# A minibinder against a plasmid maintenance killer protein

Our starting design was a minibinder of 92 residues that lay with its first and fourth helices against the target, a plasmid maintenance system killer protein from Gammaproteobacteria.

Target sequence: MSYEFDDSDQRTRFDKSKHVSVSPSSMRKYHDWRRLIVDQNYSPKDAASAVGDSHYEQLKGKKFETYPIYSIRLNQTDRVTFIYPSSNSIKIINIGGHY

Starting binder: QPLLSEELSKNILEGLELIIEEAPKKHKKELKKMYKKVKKAIEKGKKKKLKKALNAVADYVEENPSKDSSVLLFQQNFIAYRDQAIEELKKQ

Computed backbone of the complex, before any changes:
Amino acid sequence: MSYEFDDSDQRTRFDKSKHVSVSPSSMRKYHDWRRLIVDQNYSPKDAASAVGDSHYEQLKGKKFETYPIYSIRLNQTDRVTFIYPSSNSIKIINIGGHY
Amino acid sequence: QPLLSEELSKNILEGLELIIEEAPKKHKKELKKMYKKVKKAIEKGKKKKLKKALNAVADYVEENPSKDSSVLLFQQNFIAYRDQAIEELKKQ
């Protein structure tokens, strides 16, 4: 079974400002996480363990389009947030982030 | 006195390394040439050459967007770094 991975509609910090970007090391960790899911059929949780100390969690009380929001950490301040629209699909909401 | 902050210089070079790593074989040679020009301009403190080299990379990735969505994000992230660099250079 493969995951349908949708990061086409994600919002990043630089969408709100041309001068705000995500660090290359965070982008590399995101890319590696995504490849495990897409190319090697890891679950998002197992992929988070495989790329290292990513702290996979459900954000309590937070929802997007009625779905619970989940996150992994890219570094101490940047996270990826996402939802599961179905049992085998993942949709990325935001890459990078704080404030 | 360096042209850019140490952090921005590092992010520019590392960001371009990611783009090169994931680029199709046909584009890697040209991107590596651009990388060397950016790095040399940073090291030599050549403001006009750095602006030109950064704009050349930005133009290249805009003309050759990746079909891999996460690599496309690497490319878009570099555009943001180029914009930041141009702003820092205006203060010189």

On helix 1, the binder's Asn11, Glu14 and Leu18 gathered around the target's Pro24, while Glu21 paired with the target's Arg28 and Glu22 hydrogen-bonded to its His31. On helix 4, Leu73 and Phe74 covered the target's Met27, while Asn77 and Tyr81 bonded to the backbone of its Val22.

Every structure here was computed, and every change in binding reflects a prediction rather than a measurement. A script chose the mutations, applying each set to the running best.

## Helix 1 beside the target's Pro24 and Arg28

In the first step, L18I+E22A left the binder's predicted hold on the target looser than that of the starting design. Leu18 had rested against the target's Pro24 and Arg28, and alanine could not replace Glu22's hydrogen bond to the target's His31. No reliable pose emerged, and either mutation could have been responsible.

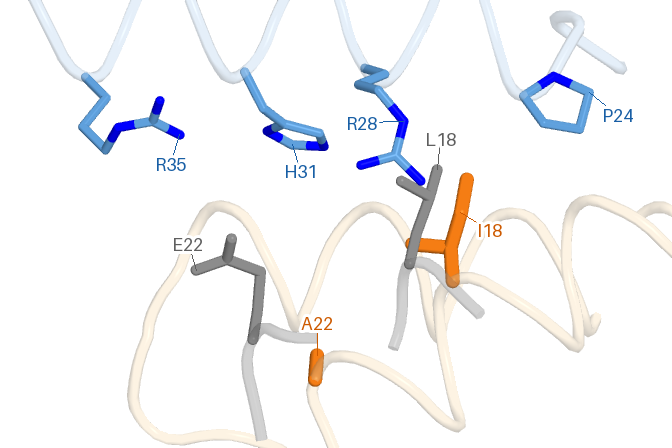
L18I+E22A near the target's Pro24, Arg28, His31 and Arg35, with old side chains gray, new ones orange and target residues blue. In every panel, a dashed line is a polar contact in that particular model; the description keeps to bonds found in a majority of the models.

Our model suggested that N11E+L18K greatly hindered recognition of the target. Both positions had touched the target's Pro24, and both now carried charges. Lysine may have been repelled by the target's nearby Arg28, but without a trustworthy pose that remained an inference.

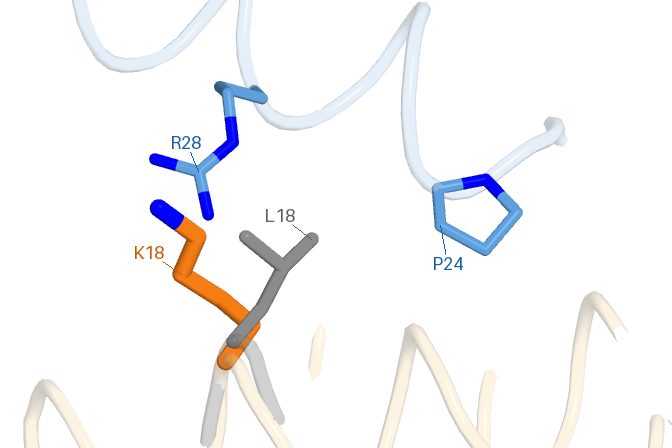
L18K laid onto the earlier pose, with the target's Pro24 and Arg28.

E14W+L18W was expected to weaken binding. Tryptophan, the bulkiest side chain, replaced two neighbors of the target's Pro24, and the model could not place the binder with confidence. Perhaps the rings crowded this edge of the site.

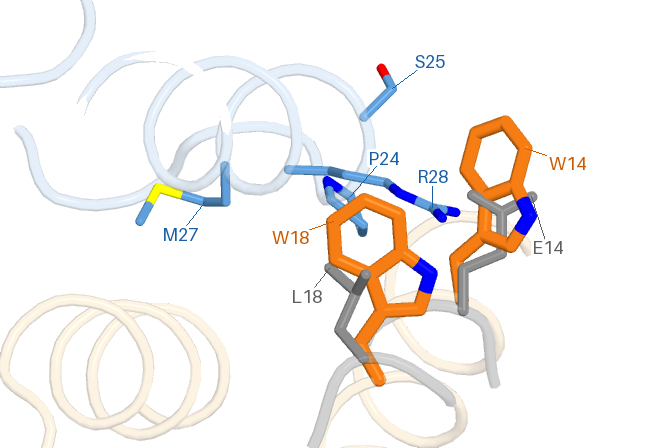
E14W+L18W beside the target's Pro24, Ser25, Met27 and Arg28.

## Helix 4 and the surface around the target's Met27

E14P+S70A+L73I yielded a predicted binder about equivalent to the running best. Pro14 still touched the target's Pro24, despite proline's tendency to disrupt helices. Ala70 gave up serine's hydrogen bond to the target's His31, while Ile73 kept the target's Met27 and added its Asp7 and Ile95. Gains and losses may have cancelled.

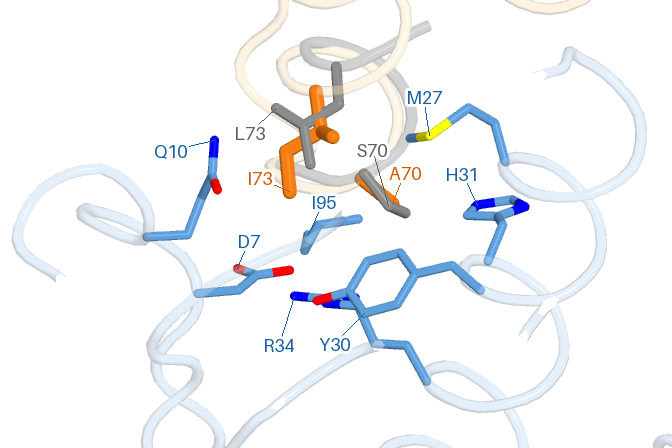
S70A+L73I among the target's Asp7, Met27, Tyr30, His31 and Ile95.

With E21K+Q76E+D83N, predicted affinity stayed about the same. Lys21 turned a salt bridge with the target's Arg28 into a meeting of like charges, Glu76 only grazed the target's Phe14, which glutamine had leaned on, and position 83 remained peripheral. Apparently the Glu21 salt bridge was dispensable.

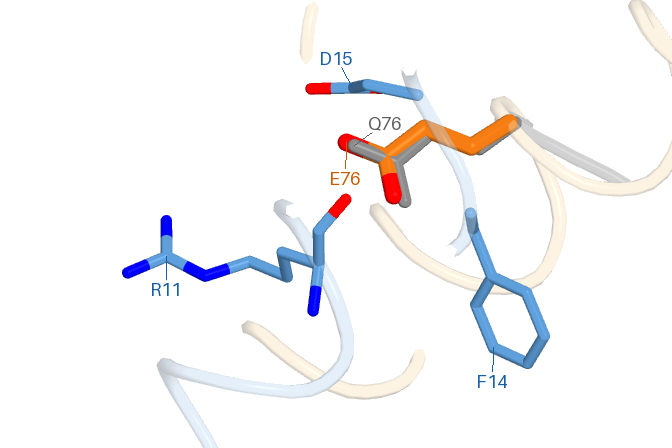
Q76E with the target's Arg11, Phe14 and Asp15.

S70V+F74W+E87Y loosened the modelled hold relative to the running best. Valine removed the hydroxyl that had bonded to the target's His31, and tryptophan enlarged a ring lying against its Met27 and His31. Glu87 had scarcely reached the target. Crowding was plausible, though no dependable pose was available to show it.

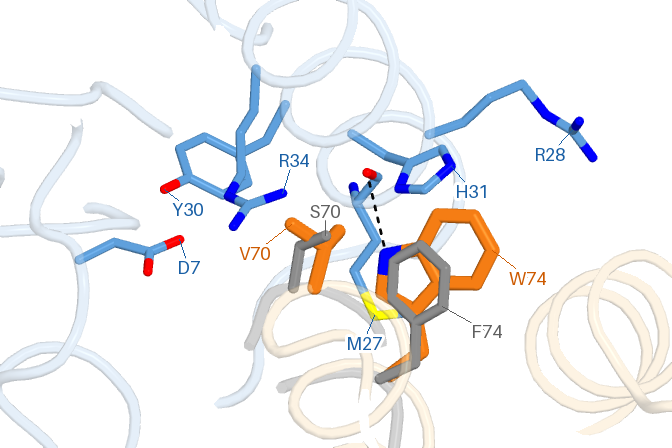
S70V+F74W near the target's Met27, Tyr30, His31 and Arg34.

The model indicated that L73F+Q84N enhanced recognition. Where Leu73 had touched only the target's Met27, phenylalanine also reached its Val22, Tyr30 and Ile95, a largely hydrophobic patch suited to a broad ring. Asn84 made a hydrogen bond to the backbone of the target's His19, which glutamine had merely brushed. Either could have helped, and both were carried into the new running best.

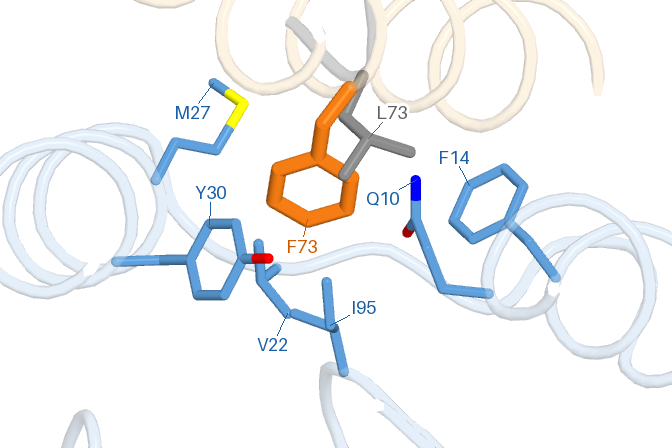
L73F with the target's Phe14, Val22, Met27, Tyr30 and Ile95.

F74S+D83A was predicted to weaken binding. Ser74 hydrogen-bonded to the target's His31 but no longer covered its Met27, and the binder's Ser70 lost its own bond to that histidine. Ala83 touched the target's His19 as aspartate had, so lost nonpolar contact at 74 seemed the likelier cause.

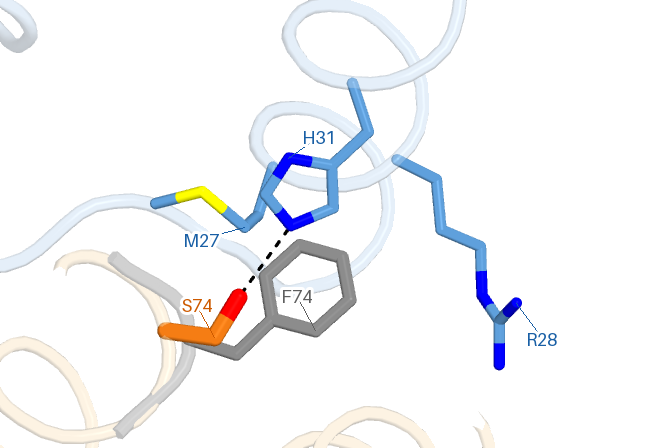
F74S beside the target's Met27, Arg28 and His31.

## Both helices at the target's Arg28 and His31

N11F+L18E+F74M yielded a much tighter binder in the prediction. Phe11 extended asparagine's contact with the target's Pro24 to its Ser23. Glu18 traded leucine's nonpolar contacts for a salt bridge with the target's Arg28, and the binder's Glu22 paired with that arginine too. Flexible Met74 retained the target's Met27 and His31 and added Arg28. Acids around an arginine made chemical sense, but the credit belonged to the three mutations together, and this became the running best.

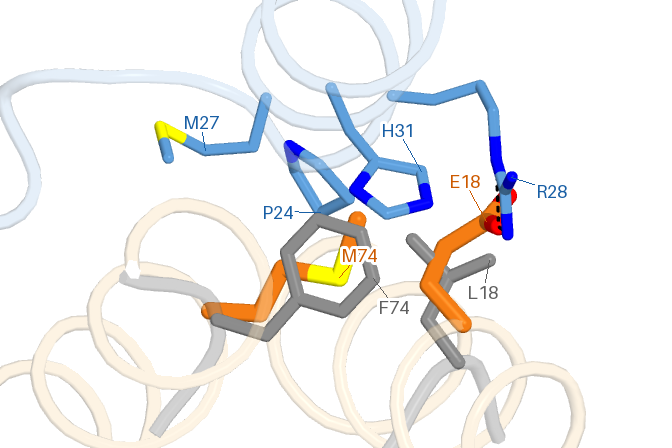
L18E+F74M with the target's Pro24, Met27, Arg28 and His31.

After E22K+L72A, computed affinity fell far below the running best. Lysine reversed the charge of a residue that had engaged the target's Arg28 and His31, while alanine shortened a leucine that had lain against its Arg11. Repulsion and lost contact may both have mattered; the pose was too uncertain to say.

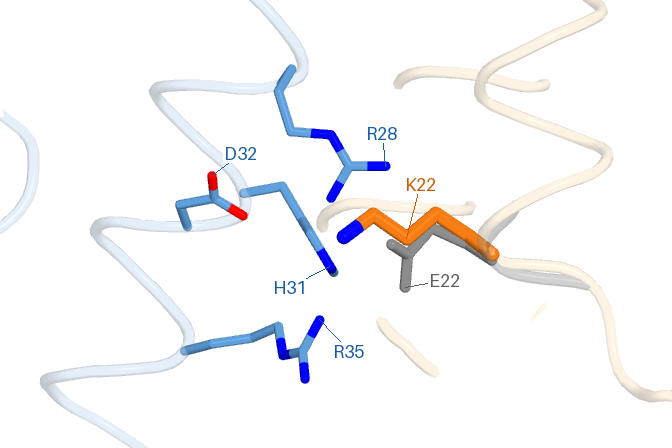
E22K laid onto the earlier pose, near the target's Arg28, His31, Asp32 and Arg35.

E14I+E21R left the predicted hold much as it was. Ile14 touched the target's Pro24 just as glutamate had. Arg21 pressed against the target's Arg28, which Glu21 had by then only skimmed, despite their like charges. Positions 14 and 21 again looked tolerant, and the running best stood.

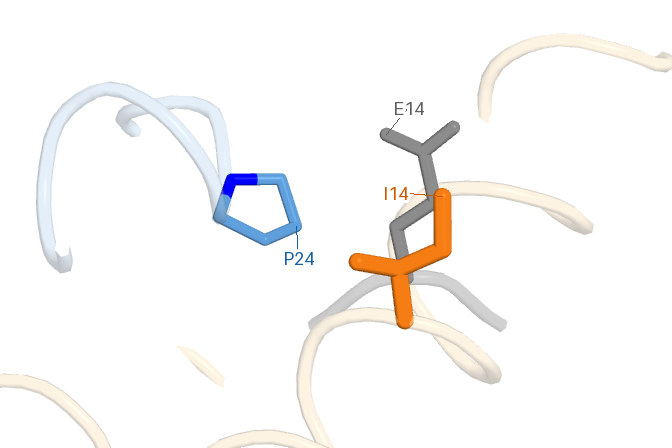
E14I next to the target's Pro24.

Our model suggested that M74N+Q76S severely hindered recognition, and it found no convincing pose. Met74 had spanned the target's Met27, Arg28 and His31, and Gln76 had rested on its Phe14. Both replacements were shorter and polar, so they probably covered less, echoing the step with serine at 74.

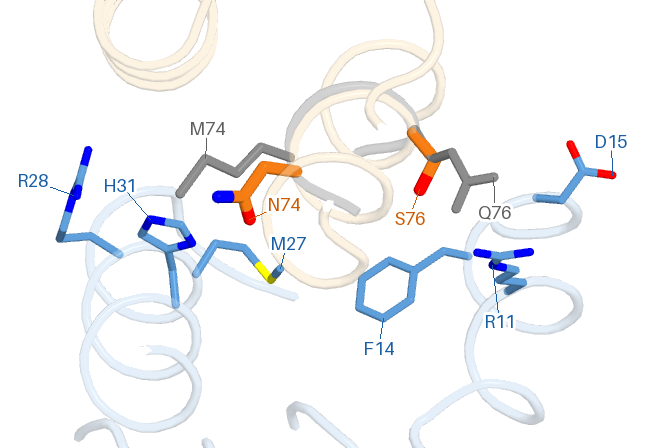
M74N+Q76S laid onto the earlier pose, with the target's Phe14, Met27, Arg28 and His31.

D68Y+F73Y was expected to weaken binding sharply. Tyr68 forfeited aspartate's salt bridge with the target's Arg34 and found no lasting partner. The binder shifted, and Tyr73 left the target's Tyr30 and Ile95, bonding instead to the backbone of its Val22. The binder's Glu22 lost its partners as well. The added hydroxyl may have drawn the ring away, although its effect could not be separated from that of D68Y.

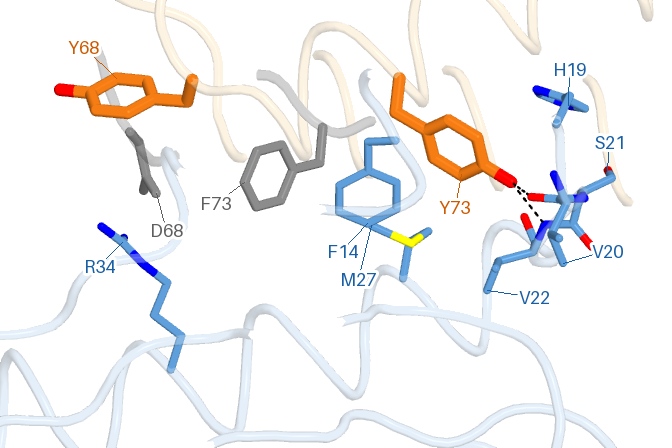
D68Y+F73Y with the target's Phe14, His19, Val22, Met27 and Arg34.

F11W+E22A gave a far looser binder in the model. Trp11 kept the target's Ser23 and Pro24 and added Val22, but Ala22 abandoned glutamate's salt bridge to the target's Arg28 and hydrogen bond to its His31. The binder's Met74 also slipped off the target's Met27 and Arg28. Every step removing Glu22 had fared worse, which suggested it mattered in this pose, though it was never changed alone.

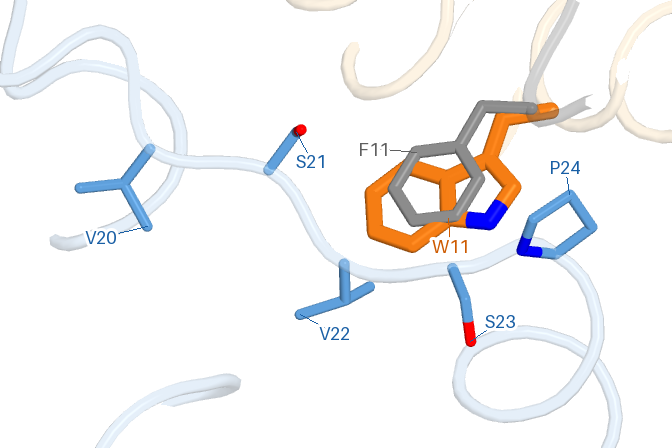
F11W beside the target's Val22, Ser23 and Pro24.

## Helix 4 between the target's Arg11 and Pro24

With M74F+Q76V+N84Q, predicted affinity dropped steeply, and the binder's placement became uncertain. The old side chains had touched the target around Met27, Phe14 and Val20, respectively. Phe74 and Gln84 were both original residues, compatible with the starting pose. Either they no longer suited their altered surroundings, or the short, branched Val76 fitted poorly.

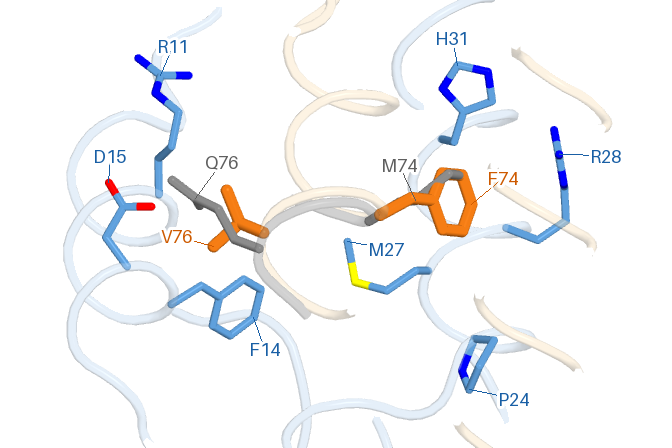
M74F+Q76V near the target's Arg11, Phe14, Met27, Arg28 and His31.

Q76E+N77L made the predicted hold much tighter than that of the running best. Glu76 exchanged contact with the target's Phe14 for a salt bridge to its Arg11. Leu77 surrendered asparagine's hydrogen bond to the backbone of the target's Val22 and settled against its Met27, a good nonpolar match. The binder shifted, bringing its Glu7 onto the target's Pro24 and Ser25. Q76E had appeared earlier without this salt bridge or any overall gain, so its value probably depended on context. Both mutations were kept.

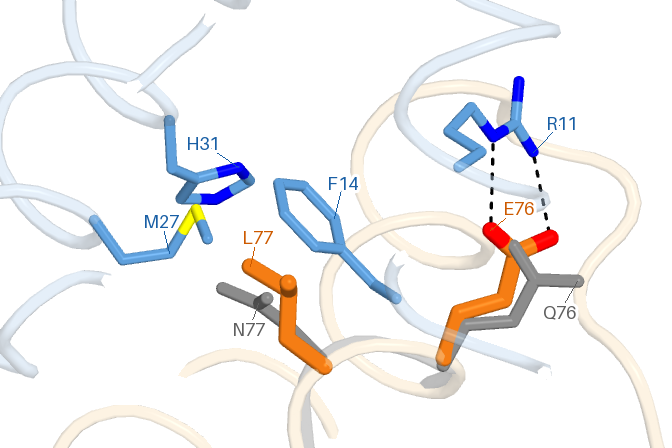
Q76E+N77L with the target's Arg11, Phe14, Met27 and His31, the old binder laid onto the new pose.

The model suggested that E7M+E76R+Y81I greatly hindered recognition. Methionine could not reproduce Glu7's hydrogen bonds to the target's Ser25, and arginine put a positive charge where glutamate had paired with the target's Arg11. Isoleucine lacked the hydroxyl through which Tyr81 had reached the backbone of the target's Val22. No credible pose remained, and any of these losses might have sufficed.

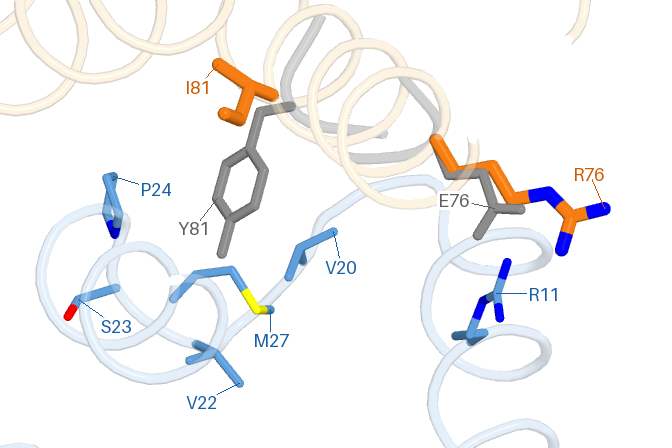
E76R+Y81I laid onto the earlier pose, near the target's Arg11, Val20, Val22, Pro24 and Met27.

## What this target asks of a binder

The best design overall carried N11F+L18E+L73F+F74M+Q76E+N77L+Q84N. It had a confidently modelled interface and was predicted to bind far better than the start.

Final binder: QPLLSEELSKFILEGLEEIIEEAPKKHKKELKKMYKKVKKAIEKGKKKKLKKALNAVADYVEENPSKDSSVLFMQELFIAYRDNAIEELKKQ

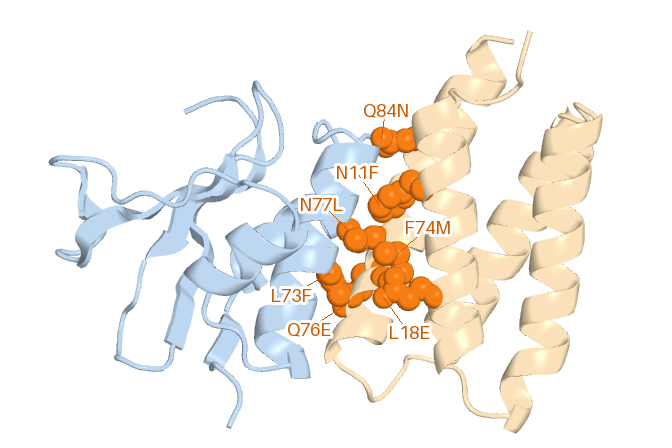
The final complex, with the target pale blue, the binder pale orange and side chains that differ from the start as orange spheres.

The predictions favored a nonpolar center. In the final pose, the binder's Phe11 covered the target's Pro24, Met27 and Arg28, and Leu77 also met Met27. Phe73 lay against the target's Arg11, Tyr30, His31 and Arg34, with Met74 on His31.

Around that center, they favored acids facing the target's arginines: Glu18 for Arg28 and Arg35, and Glu76 for Arg11. The binder's Glu22 seemed important in the earlier pose but was not among the final contacts. Hydrogen bonds secured the edges, from the binder's Glu7 to the target's Ser25, from Tyr81 to the Val22 backbone, and from Asn84 to the Val20 backbone.

Binder positions 14 and 21 accepted varied side chains before the final shift in pose. Since mutations always came in groups, the warnings apply to combinations. The predictions disfavored those that put positive charge at binder positions 18, 22 or 76, tryptophan at 11, 18 or 74, a small polar residue at 74, or tyrosine at 68 and 73.